# Fitting a minibinder to a Knr4/Smi1-like protein

A tyrosine stood on a loop of the target, next in the chain to a glutamate, so that an aromatic ring and a negative charge lay side by side. The pair belonged to a broad site of loops, strands and helices on a Knr4/Smi1-like domain-containing protein from Bacillales. All structures and effects on binding described here were a model's predictions, plausible estimates rather than measurements.

Target sequence, possibly one domain of the protein: MQEINWLSPSEYKELSNKDINAVENKMKVAFPSDYKEIVKKYQGCVPLDKNVVEIGSFKESFNFLLTIESDEYIGILEVYDSIQDRLVENVIPFANDPGGNFYCFDYRDSSEPKIVFWDHEEAYTNPEKALIYVCENFTELINGLRPLKEDEE

Starting minibinder, 78 residues: MRVRILKSNAEVAVVRVDADDPSYFRIFLFRREDGKLVLLQHSILPRRPPSRGLREDLREAVRALREAGEEVAETRLR

The predicted pose of the binder on its target:
Amino acid sequence: MQEINWLSPSEYKELSNKDINAVENKMKVAFPSDYKEIVKKYQGCVPLDKNVVEIGSFKESFNFLLTIESDEYIGILEVYDSIQDRLVENVIPFANDPGGNFYCFDYRDSSEPKIVFWDHEEAYTNPEKALIYVCENFTELINGLRPLKEDEE
Amino acid sequence: MRVRILKSNAEVAVVRVDADDPSYFRIFLFRREDGKLVLLQHSILPRRPPSRGLREDLREAVRALREAGEEVAETRLR
């Protein structure tokens, strides 16, 4: 997994396995092991340099990694509660972009989730069409992060 | 609209802007560079399509920081 220069906007505590398990139980999923290793250290952080995600024919910013602990900024449970009425079952947000969209674990076809992008504007009218395939797993997402190119401003 | 400075320390400032109705809020993350706050990142959590634009809400966040005694650099939105 490539190294990411993470910036923390707050002094979030270092997570325990118990902290993560409590959220997994509430959401009725098992989070991927590679994600759990990263979120334990970097919940609520943003990548400083490599923050562009390629999504098929377009690109988006990878912004905040959602926090496991409760947080008025970007808590994973608070976010899920806020968007679940526009989110199909078995899809769990774990990171956002600046525009109110989310990178999600997609458990619809497997206990080992792929990564999808949730478009909040499309979800308002059609939750099933709001999900766009990104990549196969969290490690692939992180390894695919690149800098914004000067001509992409 | 309500504007709250959630954190301000040697490295960052975090400002939350809430809509007048509970239709959305925004978070603005500023990084402190050479004694000035520079906008690094922002985020929105919409419950409904937002009625106010990003630039208007950013202006309110900057005003709140300046009223608190912060020096804020000219901002760029991406």
């Amino acid at each position: 997994m490539q190294e990411i220069n993470w910036l923390s906007p707050s002094e979030y505590k270092e997570l325990s396995n118990k902290d993560i398990n409590a959220v997994e139980n509430k959401m009725k999923v098992a989070f991927p092991s590679d994600y759990k290793e990263i979120v334990k250290k970097y919940q609520g952080c943003v990548p400083l340099d490599k923050n562009v995600v390629e999504i098929g024919s377009f690109k988006e910013s990878f912004n905040f990694l959602l926090t496991i602990e409760s947080d008025e900024y970007i808590g994973i449970l608070e976010v899920y509660d806020s968007i679940q009425d526009r989110l199909v079952e078995n899809v769990i947000p774990f990171a956002n972009d600046p525009g109110g969209n989310f990178y999600c674990f997609d458990y619809r076809d497997s206990s080992e989730p792929k990564i999808v992008f949730w478009d909040h504007e499309e979800a308002y009218t059609n939750p099933e069409k709001a999900l766009i395939y990104v990549c196969e797993n969290f490690t692939e997402l992180i390894n695919g992060l690149r800098p914004l190119k000067e001509d992409e401003e | 609209m309500r504007v709250r400075i959630l954190k301000s320390n040697a490295e960052v400032a975090v400002v939350r802007v809430d809509a007048d109705d509970p239709s959305y809020f925004r978070i603005f993350l500023f990084r402190r560079e050479d004694g000035k706050l520079v906008l690094l990142q922002h985020s929105i959590l919409p419950r409904r399509p937002p009625s106010r634009g990003l630039r208007e809400d950013l202006r309110e966040a900057v005003r709140a920081l300046r009223e608190a005694g912060e020096e804020v650099a000219e901002t760029r939105l991406r």

The tyrosine was the target's Y73 and the glutamate its E72. The binder's first three strands lay against this pair and the target's P9. Its fourth strand ran past the target's N63, F64 and G99, and the following loop reached the target's Y124. Each trial mutated the running best and was compared with it.

## Trial 1: R to K at position 16

Changing R to K at position 16 increased predicted affinity. On the binder's second strand, arginine had formed a salt bridge with the target's E72, and lysine kept it. Elsewhere, the binder's V12 gained contact with the target's L7. Lysine carries the same charge on a shorter, slimmer side chain, which may have let the strand settle more comfortably. K16 was carried forward.

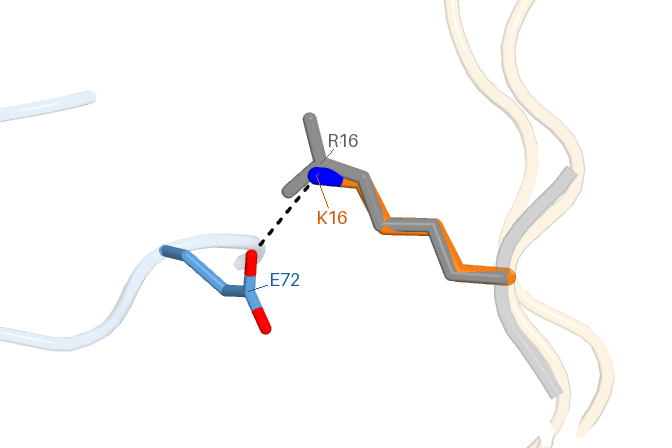
R to K at binder position 16 beside the target's E72, with the old side chain gray, the new one orange and the target blue. These views use one predicted model apiece and draw its polar contacts as dashes; the text follows the consensus of the predictions, so the two can differ.

## Trial 2: P to K at position 49

With P changed to K at position 49, the design ranked worse. The proline, in the loop after the binder's fourth strand, had rested against the target's Y124, whereas lysine only grazed it. A proline ring pairs well with an aromatic face and also restrains the backbone, and a flexible lysine probably did neither job as well. P49 stayed.

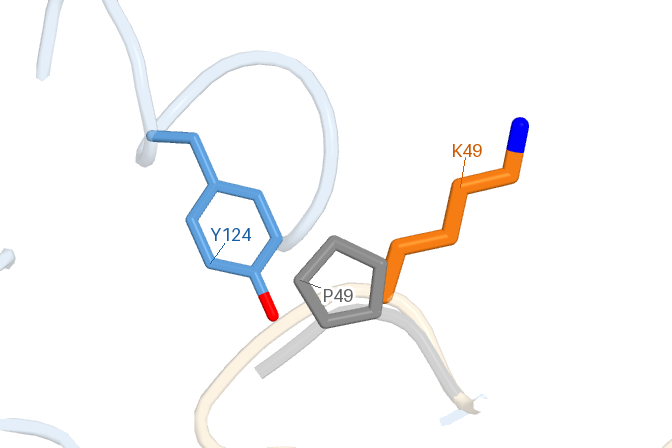
P to K at binder position 49, with the target's Y124.

## Trial 3: K to I at position 16 and R to N at position 78

Predicted affinity fell sharply when K to I at position 16 was combined with R to N at position 78. The variant could not be placed reliably on the target. The binder's K16 had paired with the target's E72, while its terminal R78 had made no lasting contact. Isoleucine cannot form a salt bridge, making position 16 the likelier cause, but the mutations were not tested separately. Neither was kept.

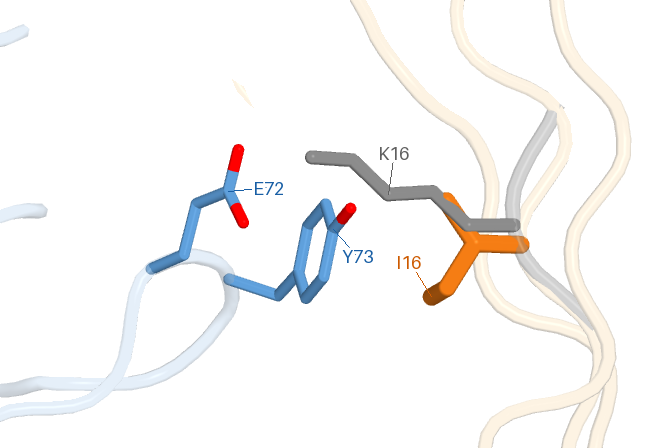
K to I at binder position 16, with the target's E72 and Y73.

## Trial 4: V to I at position 12

The mutation of V to I at position 12 lowered predicted affinity. Both side chains, on the binder's second strand, lay against the target's L7 and P9, so the contacts did not explain the difference. Valine may already have filled this nonpolar spot, leaving little room for another carbon. It was retained.

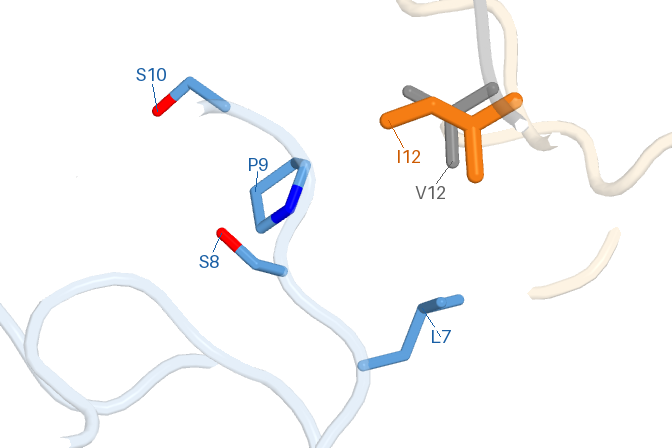
V to I at binder position 12, with the target's L7, S8, P9 and S10.

## Trial 5: H to Y at position 42

Exchanging H for Y at position 42 left predicted affinity about the same. This fourth-strand residue hydrogen-bonded to the target's N63 through its backbone, an interaction available to either amino acid. Tyrosine added contact with the target's P98, and the binder's Q41 gained a hydrogen bond to N63, but these brought no clear benefit. The running best kept H42.

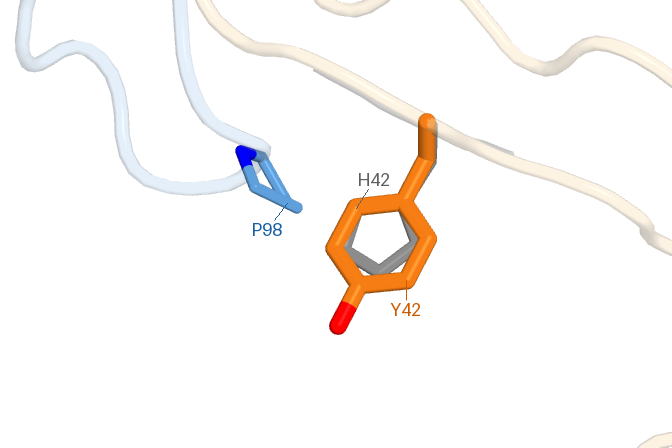
H to Y at binder position 42, with the target's P98.

## Trial 6: P to A at position 49

The variant with P to A at position 49 ranked far worse. Alanine lost steady contact with the target, including proline's partner Y124. The binder's P46 also lost its backbone hydrogen bond to the target's R86, although the binder's S43 gained a bond to the target's N63. A methyl group was probably too small to replace the ring, and a freer loop may have unsettled the adjoining strand. The mutation was discarded.

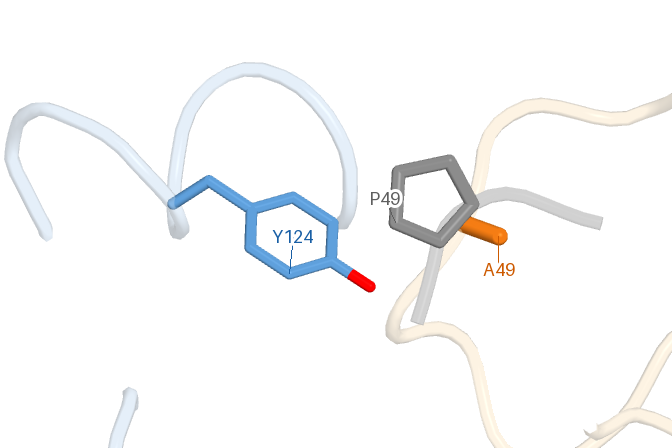
P to A at binder position 49, with the target's Y124.

## Trial 7: L to W at position 29

A large decrease in predicted affinity followed the mutation of L to W at position 29. From the binder's third strand, leucine had met a hydrophobic patch formed by the target's P9, V46 and F64. Tryptophan kept P9 and V46 but touched L7 in place of F64.

The changes spread: the binder's R4 lost its salt bridge to the target's E72, and its L40 parted from the target's L48, while its K16 gained contact with the target's Y73. The bulky indole seemed to have shifted the sheet on the target. L29 remained.

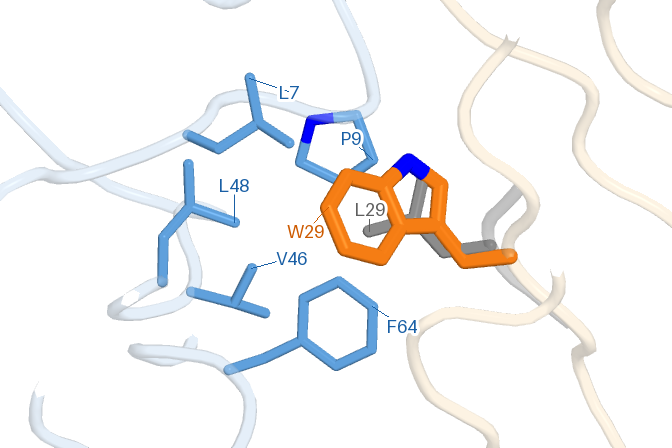
L to W at binder position 29, with the target's L7, P9, V46, L48 and F64.

## Trial 8: R to N at position 47

Predicted affinity was much lower with R changed to N at position 47. Both versions of this binder loop residue made a backbone hydrogen bond to the target's Y124, and the binder's S43 gained a bond to the target's N63. These contacts did not account for the loss. Removing a positive charge near the target's acidic helix, which carries E78 and D81, was one possible cause. Arginine stayed.

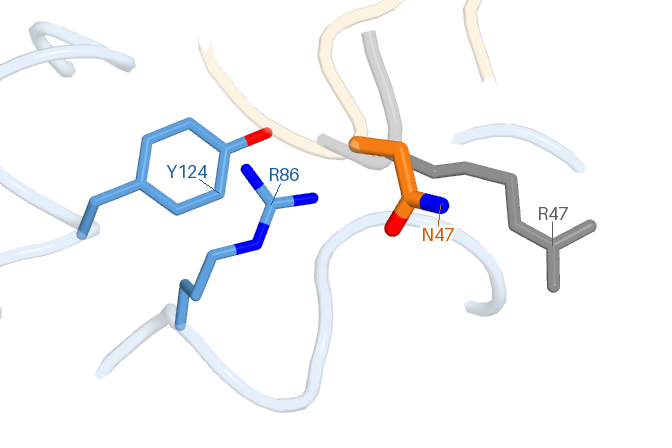
R to N at binder position 47, with the target's R86 and Y124.

## Trial 9: L to F at position 6

The change from L to F at position 6 ranked worse. On the binder's first strand, either residue lay against the target's Y73, so an aromatic ring offered no evident advantage beside the tyrosine. Far along the interface, the binder's R47 lost its backbone hydrogen bond to the target's Y124. The rigid ring may have tilted the binder a little, and leucine was kept.

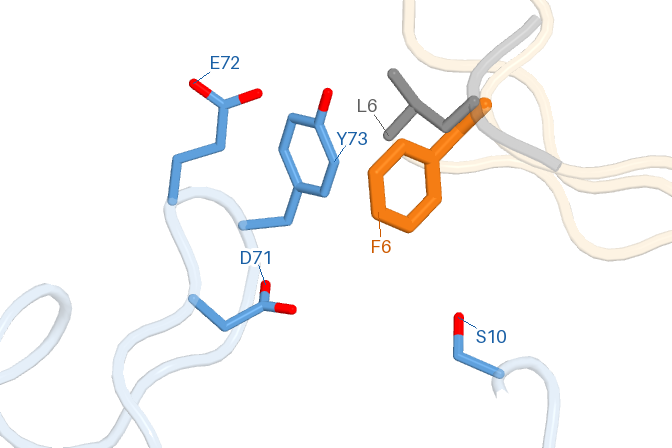
L to F at binder position 6, with the target's S10, D71, E72 and Y73.

## Trial 10: P to M at position 46

Mutating P to M at position 46 raised predicted affinity. At the end of the binder's fourth strand, methionine preserved both the backbone hydrogen bond to the target's R86 and the contact with its H120.

The differences lay with the neighbors. The binder's L45 gained contact with the target's V79, and its R47 formed a salt bridge with the target's D81. In exchange, backbone hydrogen bonds were lost from the binder's I44 to the target's P98 and from its R47 to the target's Y124. Releasing proline's constraint may have let this segment lean toward the target's helix. M46 entered the running best.

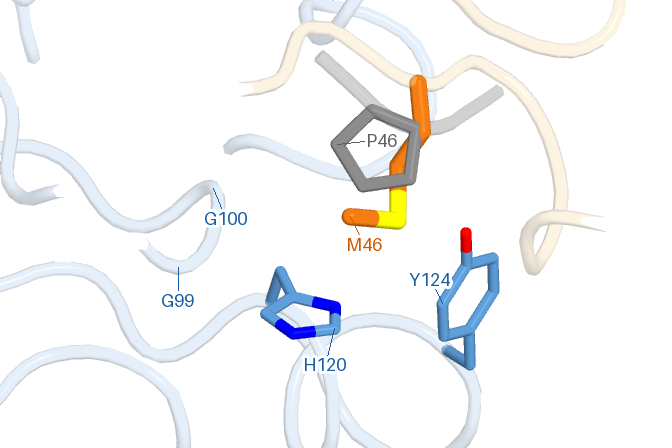
P to M at binder position 46, with the target's G99, G100, H120 and Y124.

## Trial 11: P to V at position 49

With P to V at position 49, predicted affinity dropped steeply. Valine only brushed the target's Y124, against which proline had packed. Since valine is nonpolar and close to proline in size, those properties alone were apparently insufficient. Together with lysine and alanine, it pointed to a need for the ring's shape or its hold on the binder's loop. P49 was retained.

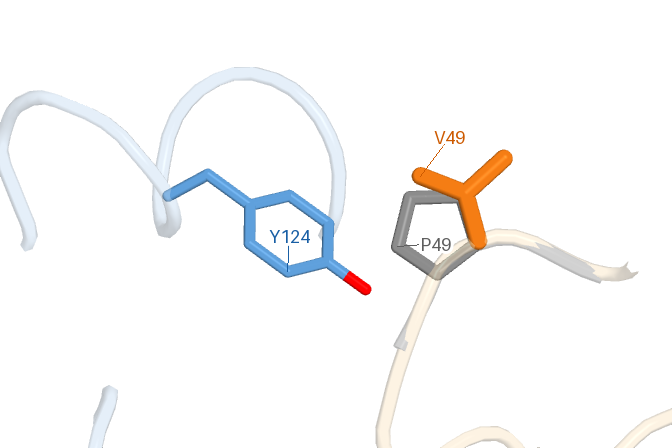
P to V at binder position 49, with the target's Y124.

## Trial 12: V to G at position 14

The design bearing V to G at position 14 ranked much worse. Valine, on the binder's second strand, had packed against the target's Y73; glycine made only a glancing contact with the target's P9. New contacts linked the binder's K7, I27 and S43 to the target's P9, F64 and N96, respectively, without making up the loss. Glycine probably left a gap beside the tyrosine, and it also tends to destabilize strands. The mutation was dropped.

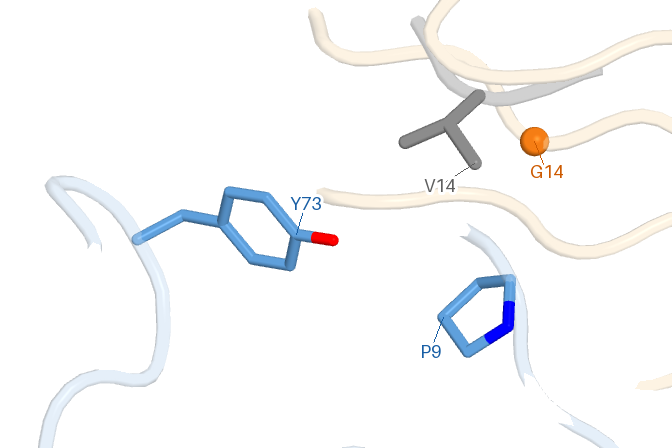
V to G at binder position 14, with the target's P9 and Y73.

## Trial 13: K to E at position 7

Predicted affinity was higher after K to E at position 7. Lysine, on the binder's first strand, had lain against the target's S10, while glutamate scarcely reached P9 or S10. The contacts offered no explanation for the gain. Reversing the charge may have helped within the binder, which was rich in arginine. E7 was carried forward.

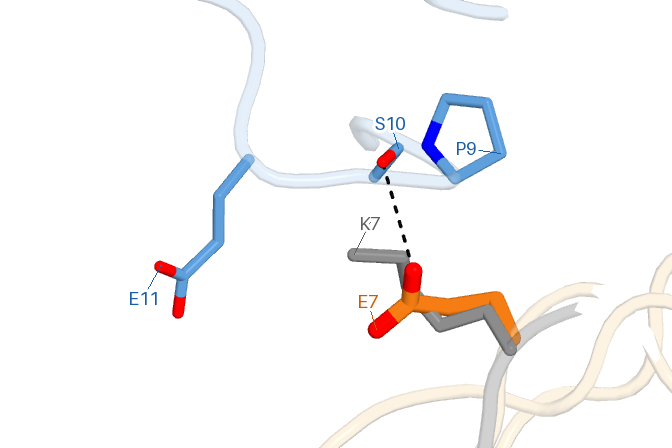
K to E at binder position 7, with the target's P9, S10 and E11.

## Trial 14: L to N at position 29 and I to V at position 44

Together, L to N at position 29 and I to V at position 44 greatly decreased predicted affinity. No dependable arrangement of the complex emerged. The binder's L29 had covered the target's P9, V46 and F64, and its I44 had lain over the target's G99. A polar amide would suit that hydrophobic patch poorly, and valine would cover less of the glycine. Either or both could have been responsible, and neither was adopted.

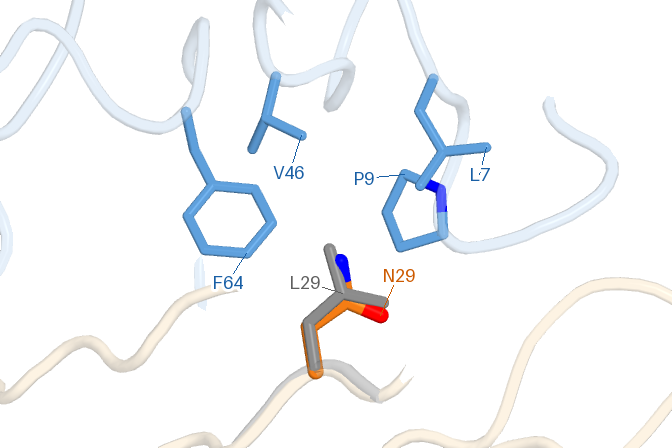
L to N at binder position 29, with the variant laid onto the earlier design's pose beside the target's L7, P9, V46 and F64.

## Trial 15: S to K at position 51

The variant with S to K at position 51 ranked about level with the running best. Neither side chain held a steady contact with the target from this binder loop, so the added charge presumably faced solvent. Serine stayed.

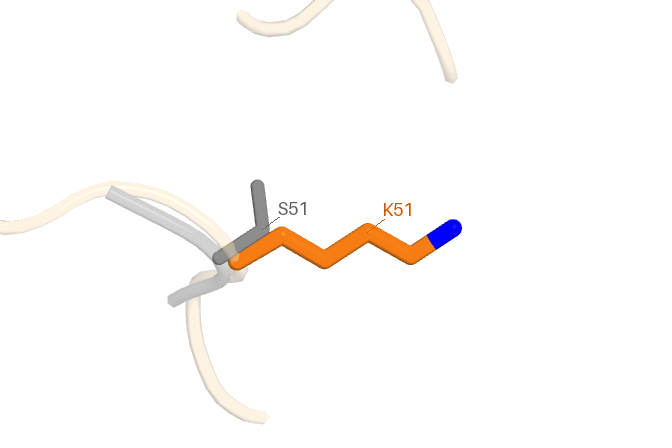
S to K at binder position 51, with no target residue near enough to be drawn.

## Trial 16: V to I at position 14

Predicted affinity decreased with V to I at position 14. Valine had by now been touching both P9 and Y73 of the target, but isoleucine kept only P9. The binder's L6 also lost contact with the target's E72. Glycine and isoleucine had thus both forfeited the tyrosine, suggesting a space closely matched to valine, which was kept.

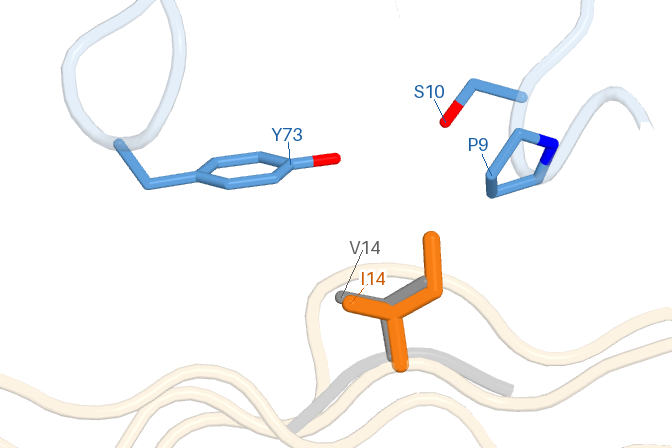
V to I at binder position 14, with the target's P9, S10 and Y73.

## Trial 17: I to H at position 44

Changing I to H at position 44 made the design rank far worse. Isoleucine had extended from the binder's fourth strand over the target's G99, whereas the histidine variant had no trustworthy placement. Glycine leaves a flat stretch of backbone exposed, which an aliphatic side chain probably covered better than a polar ring could. I44 remained.

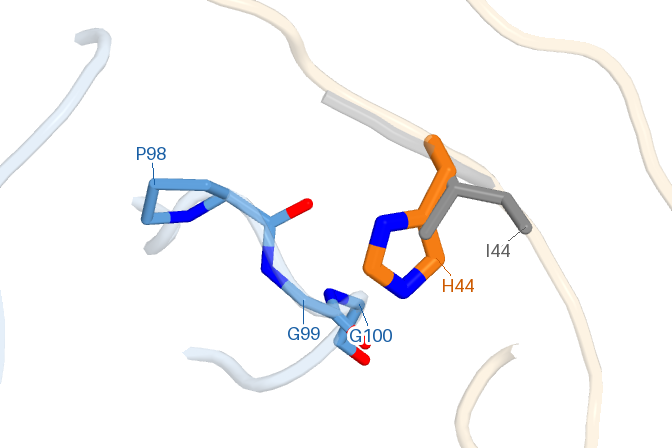
I to H at binder position 44, with the variant laid onto the earlier design's pose beside the target's P98, G99 and G100.

## Trial 18: P to G at position 22 and Q to R at position 41

The pairing of P to G at position 22 with Q to R at position 41 increased predicted affinity. Position 22, in a binder loop, made no persistent target contact in either form. On the fourth strand, glutamine had touched and hydrogen-bonded to the target's N63. Arginine instead lay along the target's V46 and F64 and hydrogen-bonded to the backbone of its P47 and L48. Meanwhile, the binder's I27 and R31 lost contact with the target's Y73 and L48, respectively.

Arginine's nonpolar stem and hydrogen-donating tip plausibly suited a hydrophobic patch edged with backbone carbonyls. A contribution from the glycine could not be excluded, however, and both mutations were kept.

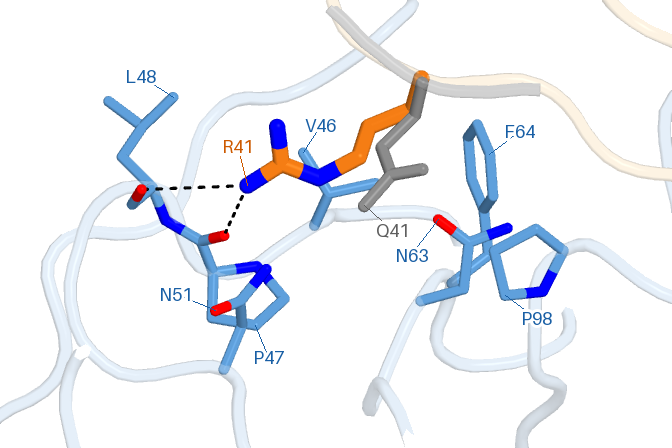
Q to R at binder position 41, with the target's V46, P47, L48, N51, N63, F64 and P98.

## The final design

The overall best carried E7, K16, G22, R41 and M46. It ranked far better than the starting design, and its interface was predicted with confidence.

Final sequence: MRVRILESNAEVAVVKVDADDGSYFRIFLFRREDGKLVLLRHSILMRRPPSRGLREDLREAVRALREAGEEVAETRLR

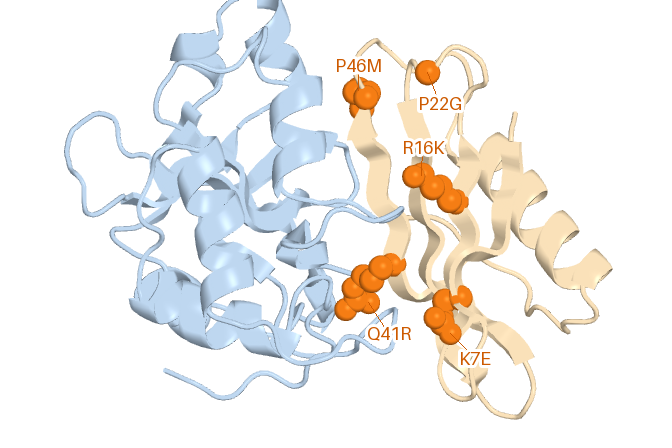
The final complex, with the target pale blue, the binder pale orange and the side chains that differ from the start as orange spheres.

## What the target wanted from a binder

The predictions favored closely sized aliphatic side chains across the binder's sheet: V12 against the target's L7 and P9, L6 and V14 against its Y73, and L29 on its P9, V46 and F64. Enlarging any of these lowered predicted affinity, as did removing the side chain at position 14. The target's E72 was met by the binder's R4 and K16, with lysine preferred to arginine at 16. At binder position 7, glutamate was preferred to lysine despite making little contact.

Along the binder's fourth strand and the following loop, the predictions favored I44 over the target's G99, M46 beside its H120, R47 near its D81 and P49 against its Y124. The binder's R41 appeared well suited to the target's backbone at P47 and L48, though it was tested only alongside G22. The binder's S43 hydrogen-bonded to the target's N63 and N96, and its L45 lay among the target's E78, V79, S82 and F102, but neither was varied.

Binder positions 42 and 51 tolerated the replacements tried. The mutations to avoid, by these predictions, were added bulk in the sheet's nonpolar contacts, histidine at 44, asparagine at 47 and replacement of the proline at 49.